# Side-chain swaps in a minibinder for a nucleotidyltransferase domain

A lone tryptophan stood on a helix of the target, offering its broad ring to a binding site that also held other aromatic side chains and several acidic ones. The target was a polymerase beta nucleotidyltransferase domain-containing protein from a termite gut metagenome, and its partner was a helical minibinder of 70 residues.

Target sequence: MHGNHTEYKSIAAMDKREAIDKVKAYKVLIKEYFPVEKVYLFGSYAKGSFREDSDIDVAVVVNHIEGDYFSIHPLLWKLRRQVDDRIEPVLIERDSDDSDFLEEVSKYGIEIG

Starting binder sequence: PSYREIFKERELHVAAAALTRHLIKRVKELRAQGEEVNEEELIDYQLAMFQKPVSLPELKRVIMERLAAQ

Predicted complex (target, then binder):
């Protein structure tokens, strides 16, 4: 296994694929609680510059929050523990978002199907 | 994860803007019900719910700036 460039690249590819699989599981889990529109993987994992201790940056997009925002947002942080503690969610309300952040995430991130 | 990686400049401001919008709505609702509201105490209480391991003071600072700028 060691000392081979092909094996090293294969291991790195598995790490990104593992992150994607974890975010897929996270999306399924959080959809049980509120109407998630889209989920993106962004940051170092999307750029391919991740390390073993890198956060898994996840944008969770909803149209708007109908319930209590201050109950829902901490729930996102609670639920990551069932999947992977490296998940770092950012909740974005499309209907109220007036920044370019969602636009950039949609362009440079990886949409999780 | 480092403090800076968890709250990159743009991510911190997105979070602050969302929290500010919902804080303003919450304060308005409480005052309409006749409640006395200390905005800073409400922010402290709400941020304690987030279980975020980093930089709540910096997030609070940006929220307070946005509230002042309304």
């Amino acid at each position: 296994m060691h000392g081979n460039h092909t094996e090293y690249k294969s291991i790195a590819a598995m790490d990104k694929r593992e992150a994607i699989d974890k975010v897929k599981a996270y999306k399924v889990l959080i959809k049980e609680y509120f109407p998630v529109e889209k989920v993106y993987l962004f940051g170092s994992y999307a750029k391919g510059s991740f390390r073993e201790d890198s956060d898994i940056d996840v944008a969770v997009v909803v149209n708007h929050i109908e319930g209590d925002y201050f109950s829902i947002h901490p729930l996102l942080w609670k639920l990551r523990r069932q999947v992977d503690d490296r998940i770092e969610p950012v909740l974005i309300e499309r209907d109220s978002d007036d920044s370019d952040f969602l636009e950039e995430v949609s362009k440079y991130g990886i949409e999780i199907g | 994860p480092s403090y800076r990686e968890i709250f990159k400049e743009r991510e911190l401001h997105v979070a602050a803007a969302a929290l500010t919008r919902h804080l303003i709505k919450r304060v308005k609702e409480l005052r309409a019900q006749g409640e006395e509201v200390n905005e800073e105490e409400l922010i402290d209480y709400q941020l304690a719910m987030f279980q975020k391991p980093v930089s709540l003071p910096e997030l609070k600072r940006v929220i307070m700036e946005r509230l002042a700028a309304q």

All structures and effects described here were computed from models of the binding interface, not measured. Each mutant was made from the template, meaning the best design up to that point, and compared with it. Every swap was in the binder.

## Arginine 21 to asparagine

Swapping arginine 21 to asparagine was predicted to diminish binding sharply. From the binder's first helix, Arg21 had formed a salt bridge with target Glu93 and rested against target Ser96. Asparagine is neutral and much shorter, so it probably could supply neither the charge nor the reach. The mutant could not be placed reliably on the target, and the starting design remained the template.

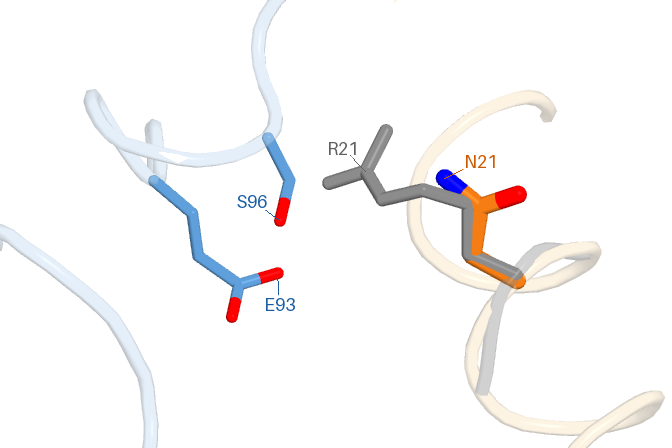
Arginine 21 to asparagine is overlaid on the earlier design's pose, with the old side chain in gray, the new one in orange, and target Glu93 and Ser96 in blue. Each close-up shows one of several predicted models, with close polar atoms joined by dashes; the discussion ignores those that don't recur across predictions.

## Arginine 10 to histidine

Changing arginine 10 to histidine gave a poorer predicted binder. Arg10, also on the first helix, had done two jobs, lying against target Phe101 and pairing with target Glu104. Arginine suits such a spot because it carries a positive charge at the end of a flexible hydrocarbon stem. Histidine, shorter and mostly uncharged, was probably a poor substitute, although its model was too uncertain to show new contacts. Arg10 stayed.

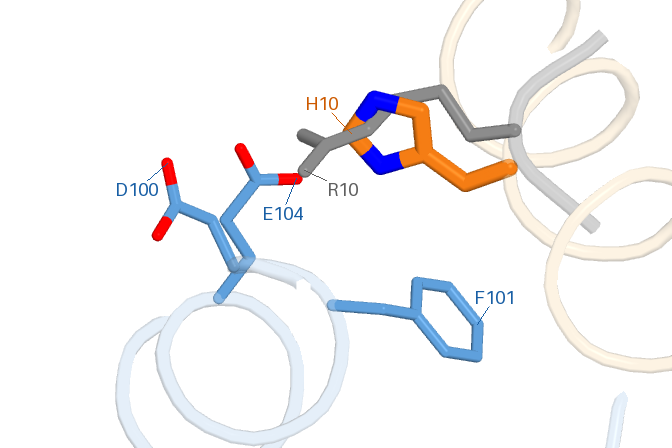
Arginine 10 to histidine is shown with target Asp100, Phe101 and Glu104.

## Methionine 49 to isoleucine

Predicted binding was about the same after swapping methionine 49 to isoleucine. Both side chains reached from the second helix to target Pro74, suggesting that either aliphatic shape could cover its nonpolar ring. Elsewhere, binder Arg26 met target Phe70, while binder Arg4 came close to the like charge of target Arg51. The template kept its methionine.

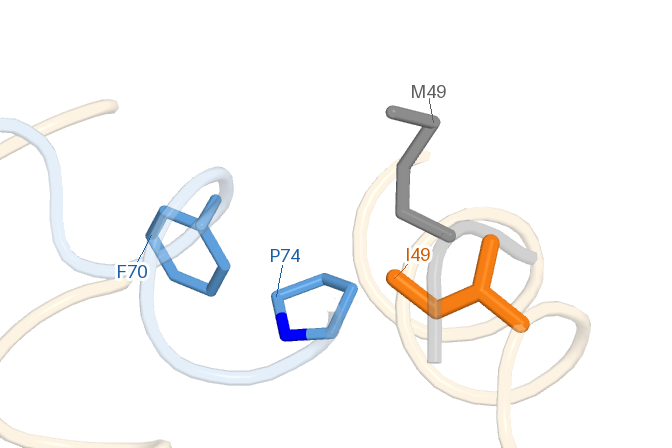
Methionine 49 to isoleucine appears beside target Phe70 and Pro74.

## Lysine 52 to proline

The lysine 52 to proline mutant was expected to be a far weaker binder and was set aside. In the loop after the second helix, Lys52 had lain against the target's tryptophan, Trp77, and formed a salt bridge with target Glu88. No dependable arrangement of the mutant complex emerged. Beyond removing the charge, proline restricts the backbone and lacks an amide hydrogen, so it may have distorted the loop facing the tryptophan.

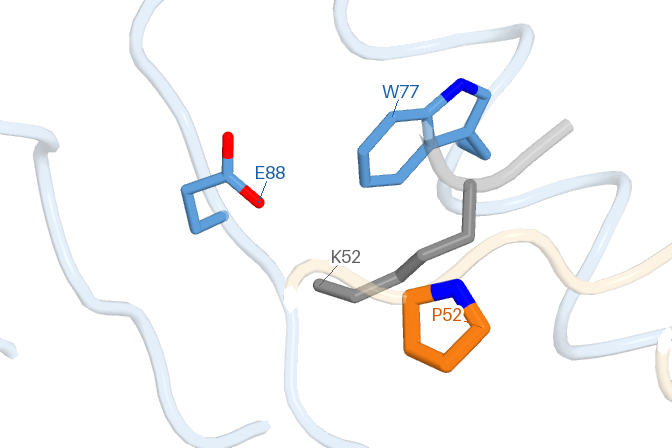
Lysine 52 to proline is drawn with target Trp77 and Glu88.

## Methionine 49 to phenylalanine

With methionine 49 changed to phenylalanine, predicted binding was much weaker. The mutant's position on the target was uncertain, leaving the fate of the contact with target Pro74 unknown. Since isoleucine had been tolerated here, a plausible reading was that a large, rigid ring did not fit where aliphatic side chains did. Met49 was again retained.

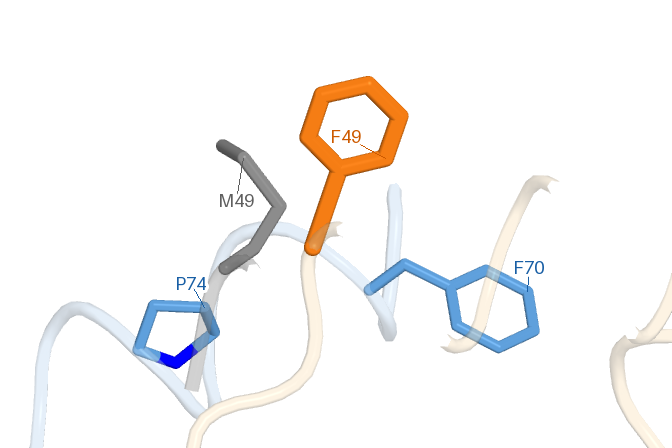
Methionine 49 to phenylalanine is shown near target Phe70 and Pro74.

## Leucine 19 to phenylalanine

Swapping leucine 19 to phenylalanine was predicted to boost binding, and this mutant became the template. Leu19 had sat on the first helix against target Tyr69 and Phe70, and Phe19 kept the same partners. Its ring probably matched that aromatic pair better than the smaller, branched leucine had. New contacts elsewhere may also have helped: binder Arg26 met target Phe70, and binder Gln51 met target Trp77.

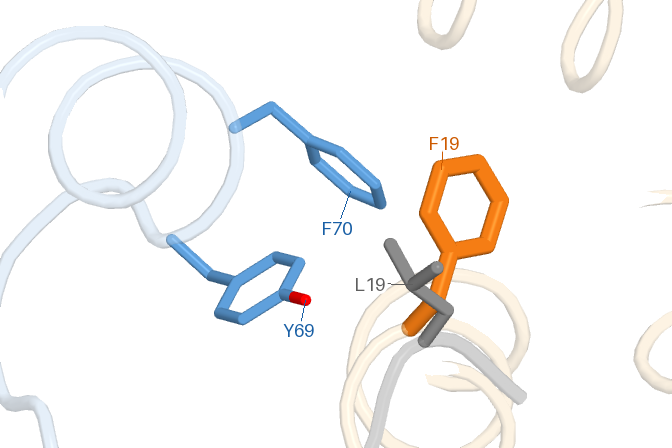
Leucine 19 to phenylalanine appears with target Tyr69 and Phe70.

## Phenylalanine 7 to leucine

A better predicted binder came from changing phenylalanine 7 to leucine. Early in the first helix, Phe7 had contacted target Phe42, whereas Leu7 touched both Phe42 and Phe101 of the target. The branched side chain may have settled more easily between the two rings. Together with position 19, this suggested that local shape mattered more than simply matching ring with ring. Leu7 was carried forward.

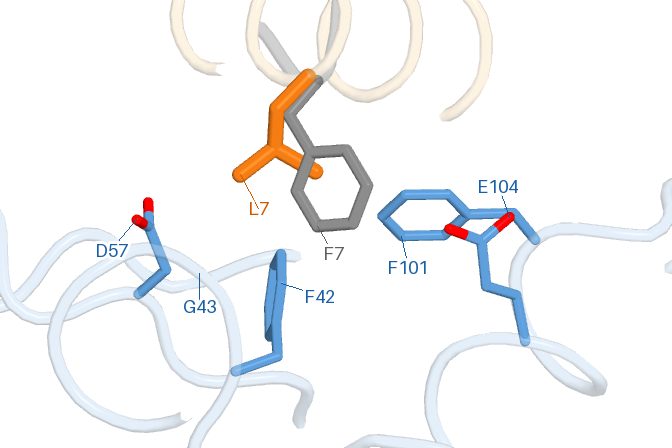
Phenylalanine 7 to leucine is shown among target Phe42, Gly43, Asp57, Phe101 and Glu104.

## Alanine 15 to glutamate, glutamine 46 to tyrosine and lysine 52 to threonine

Made together, alanine 15 to glutamate, glutamine 46 to tyrosine and lysine 52 to threonine gave stronger predicted binding, and all three entered the template. On the first helix, Ala15 had only grazed target Tyr69; the longer Glu15 also brushed target His73, Pro89 and Val90. On the second helix, Tyr46 took over glutamine's contact with target Phe70. In the loop, Thr52 made only slight contact with target Trp77, where lysine had lain more fully.

Nearby, binder Phe50 gained contact with target Tyr69 and Phe70, and binder Gln51 gained a backbone hydrogen bond to target Trp77. Binder Glu11 no longer sat near the like charge of target Glu88, while binder Arg26 lost its salt bridge to target Asp68 and its contact with target Phe70. The loop may have seated better, but no single swap could be credited.

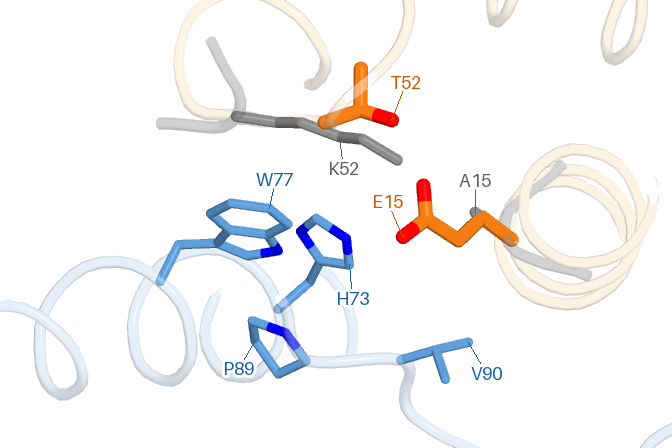
Alanine 15 to glutamate and lysine 52 to threonine are drawn with target His73, Trp77, Pro89 and Val90.

## Glutamate 11 to isoleucine

The glutamate 11 to isoleucine mutant was expected to be a stronger binder. Glu11 had held a negative charge from the first helix against target Phe42 and Phe101, close to the similarly negative target Asp57. Ile11 instead nestled against target Phe42 and Val90. Removing the repulsion and giving this greasy patch a nonpolar partner probably outweighed the losses elsewhere: the salt bridge from binder Lys8 to target Asp57, and the contacts of binder Leu23 and Phe50 with target Phe70. This mutant became the template.

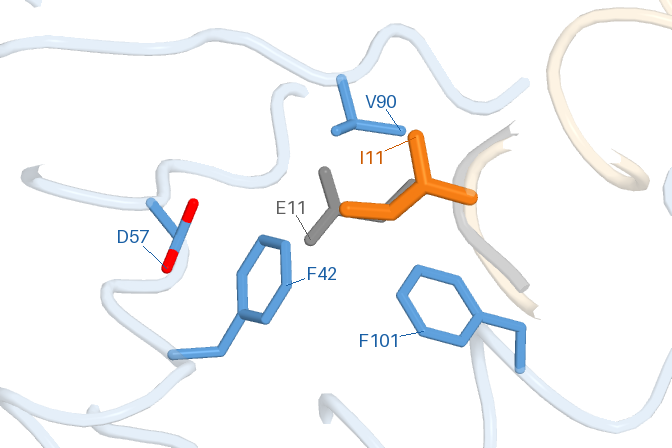
Glutamate 11 to isoleucine is shown with target Phe42, Asp57, Val90 and Phe101.

## Tyrosine 3 to asparagine

Changing tyrosine 3 to asparagine made little difference to predicted binding. Near the tip of the first helix, Tyr3 had leaned on target Gly43 and Lys47, while Asn3 found no lasting partner. The ring's contacts therefore appeared to contribute little. The template was unchanged.

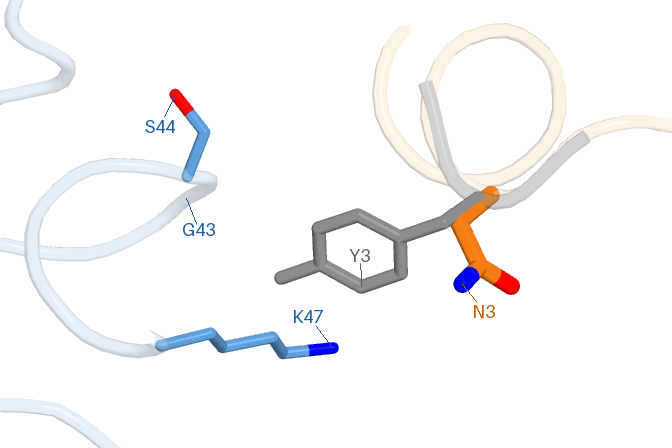
Tyrosine 3 to asparagine appears beside target Gly43, Ser44 and Lys47.

## Arginine 4 to glutamate

Predicted binding held roughly steady when arginine 4 was swapped to glutamate. Arg4, on the first helix, had formed a salt bridge with target Asp55, whereas Glu4 merely skimmed target Ser44. Salt bridges at the edge of an interface compete with water, which may explain why even reversing the charge was tolerated. The swap was not kept.

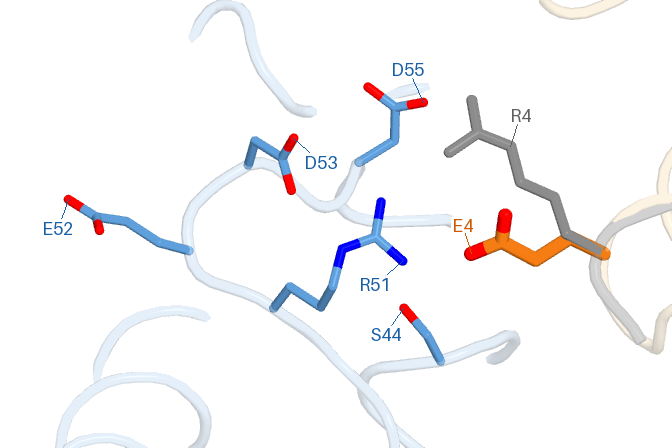
Arginine 4 to glutamate is drawn with target Ser44, Arg51, Glu52, Asp53 and Asp55.

## Lysine 8 to valine

Swapping lysine 8 to valine produced neither a better nor a poorer predicted binder. In this template, Lys8 made only glancing contact from the first helix to target Asp55, and Val8 had no consistent contact with the target. There was apparently little to lose or gain, and Lys8 remained.

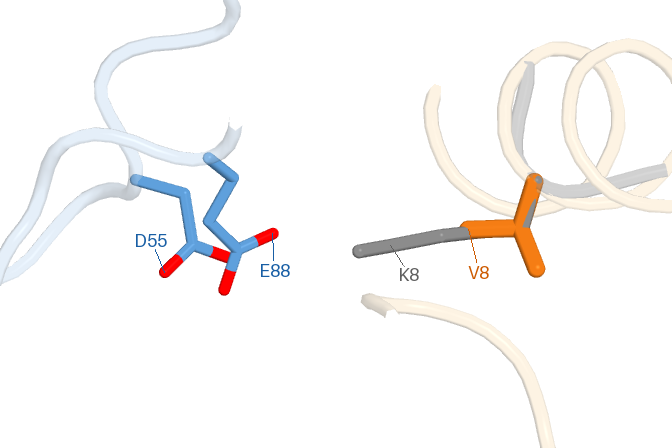
Lysine 8 to valine is shown with target Asp55 and Glu88.

## Phenylalanine 19 to tyrosine, tyrosine 46 to histidine and threonine 52 to valine

Combining phenylalanine 19 to tyrosine, tyrosine 46 to histidine and threonine 52 to valine left predicted binding much as it was. Tyr19 still met target Tyr69 and Phe70, His46 still met target Phe70, and Val52 lightly touched target His73 and Trp77. Each swap preserved a ring or a branched shape, which probably helped preserve the fit.

Binder Glu15 gained a hydrogen bond to target His73 as binder Gln51 lost its backbone bond to that residue. Binder Lys8 also paired with target Asp55, and binder Leu23 returned to target Phe70. Opposing effects could have cancelled out, and none of these swaps was adopted.

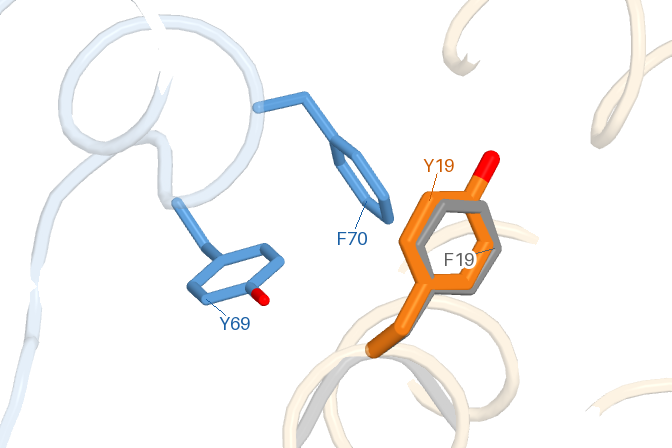
Phenylalanine 19 to tyrosine appears with target Tyr69 and Phe70.

## Tyrosine 3 to alanine

The tyrosine 3 to alanine mutant was expected to bind about as well as the template. Like asparagine, alanine gave up the contacts with target Gly43 and Lys47 and made no stable replacement. This strengthened the inference that the helix tip carried little of the interaction. Tyr3 stayed in place.

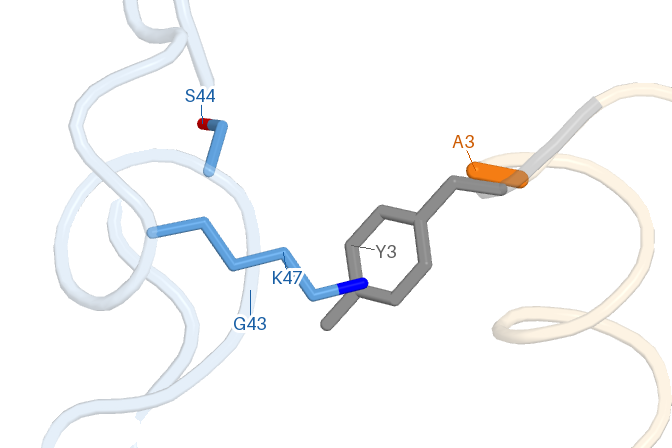
Tyrosine 3 to alanine is shown near target Gly43, Ser44 and Lys47.

## Proline 53 to serine

No clear shift in predicted binding followed the swap of proline 53 to serine. Pro53 had rested on target Trp77, and Ser53 kept that contact while also reaching target Glu88. The binder's loop seemed not to need proline's rigidity here, but serine offered no evident advantage and was not carried forward.

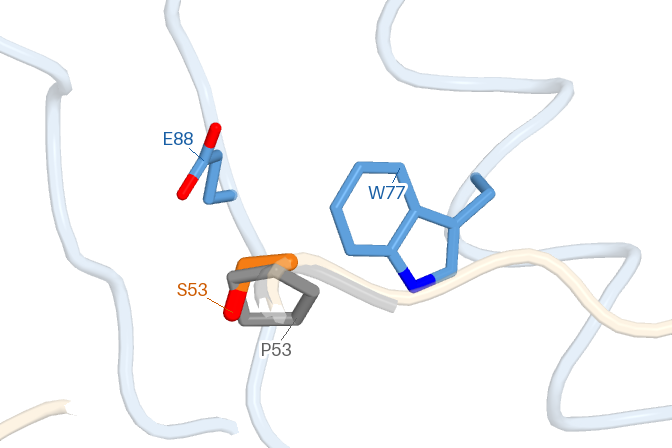
Proline 53 to serine is drawn beside target Trp77 and Glu88.

## Isoleucine 11 to alanine

Changing isoleucine 11 to alanine was predicted to diminish binding. Ala11 touched target Val90 and Phe101 but lost target Phe42, and its single methyl group probably left the nonpolar patch underfilled. Polar gains elsewhere did not make up the difference: binder Arg4 hydrogen-bonded to target Ser44, binder Lys8 paired with target Asp55, and binder Arg10 bonded to the backbone of target Asp100. Ile11 was retained.

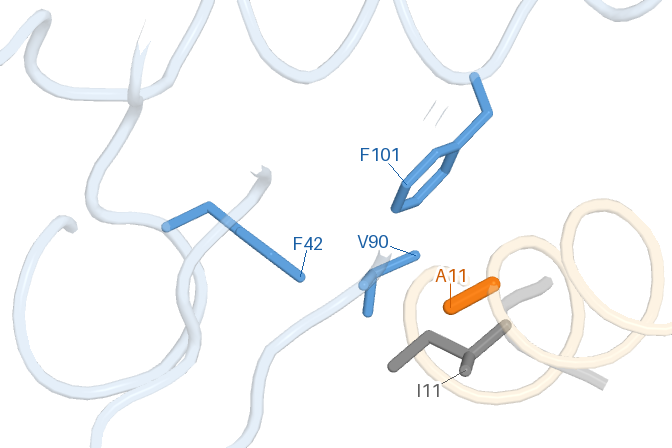
Isoleucine 11 to alanine appears with target Phe42, Val90 and Phe101.

## Tyrosine 46 to glutamate

After swapping tyrosine 46 to glutamate, predicted binding was essentially unchanged. Glu46 lay against target Phe70, as glutamine, tyrosine and histidine had before it. The contact apparently did not require a ring, which cautioned against crediting Tyr46 for the earlier combined gain. The template kept its tyrosine.

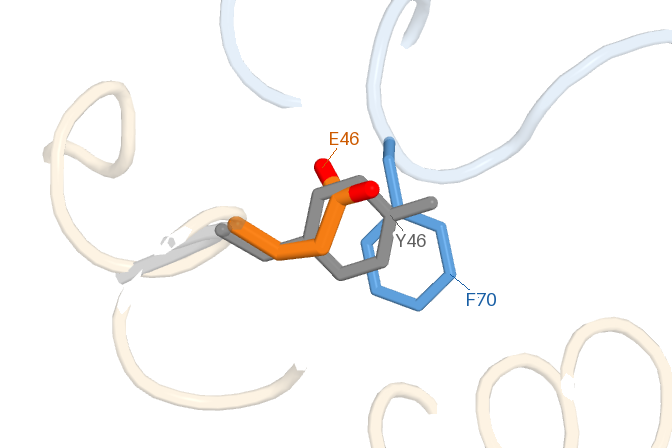
Tyrosine 46 to glutamate is shown beside target Phe70.

## The resulting design

The best design overall was the template established by glutamate 11 to isoleucine, a far better predicted binder than the start. It differed from the starting sequence at Leu7, Ile11, Glu15, Phe19, Tyr46 and Thr52.

Final binder sequence: PSYREILKERILHVEAAAFTRHLIKRVKELRAQGEEVNEEELIDYYLAMFQTPVSLPELKRVIMERLAAQ

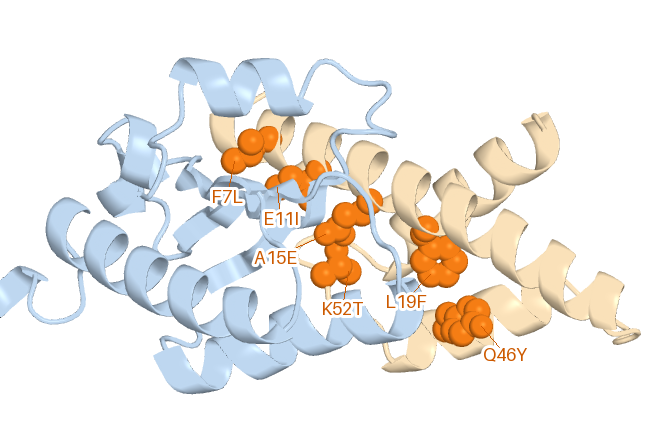
The whole final complex is shown with the target in pale blue, the binder in pale orange, and the side chains that differ from the start as orange spheres.

## What the target wanted from a binder

The predictions favored a first helix with closely fitted nonpolar side chains. Binder Leu7, Ile11 and Val14 covered the patch formed by target Phe42, Val90 and Phe101, with branched aliphatic residues preferred at positions 7 and 11. An aromatic ring at binder position 19 suited target Tyr69 and Phe70, alongside binder Ala18 and His22, which, like Val14, were never varied. Long, positive arginines at binder positions 10 and 21 were favored opposite target Glu104 and Glu93.

Farther along, the models placed binder Phe50, Gln51 and Pro53 along the target helix bearing Tyr69, His73 and Trp77. Binder positions 3, 4, 8, 46 and 53 tolerated the alternatives tried. The predictions argued against shorter, neutral replacements for Arg10 or Arg21, an acidic or tiny side chain at position 11, phenylalanine at position 7 or 49, and proline at position 52.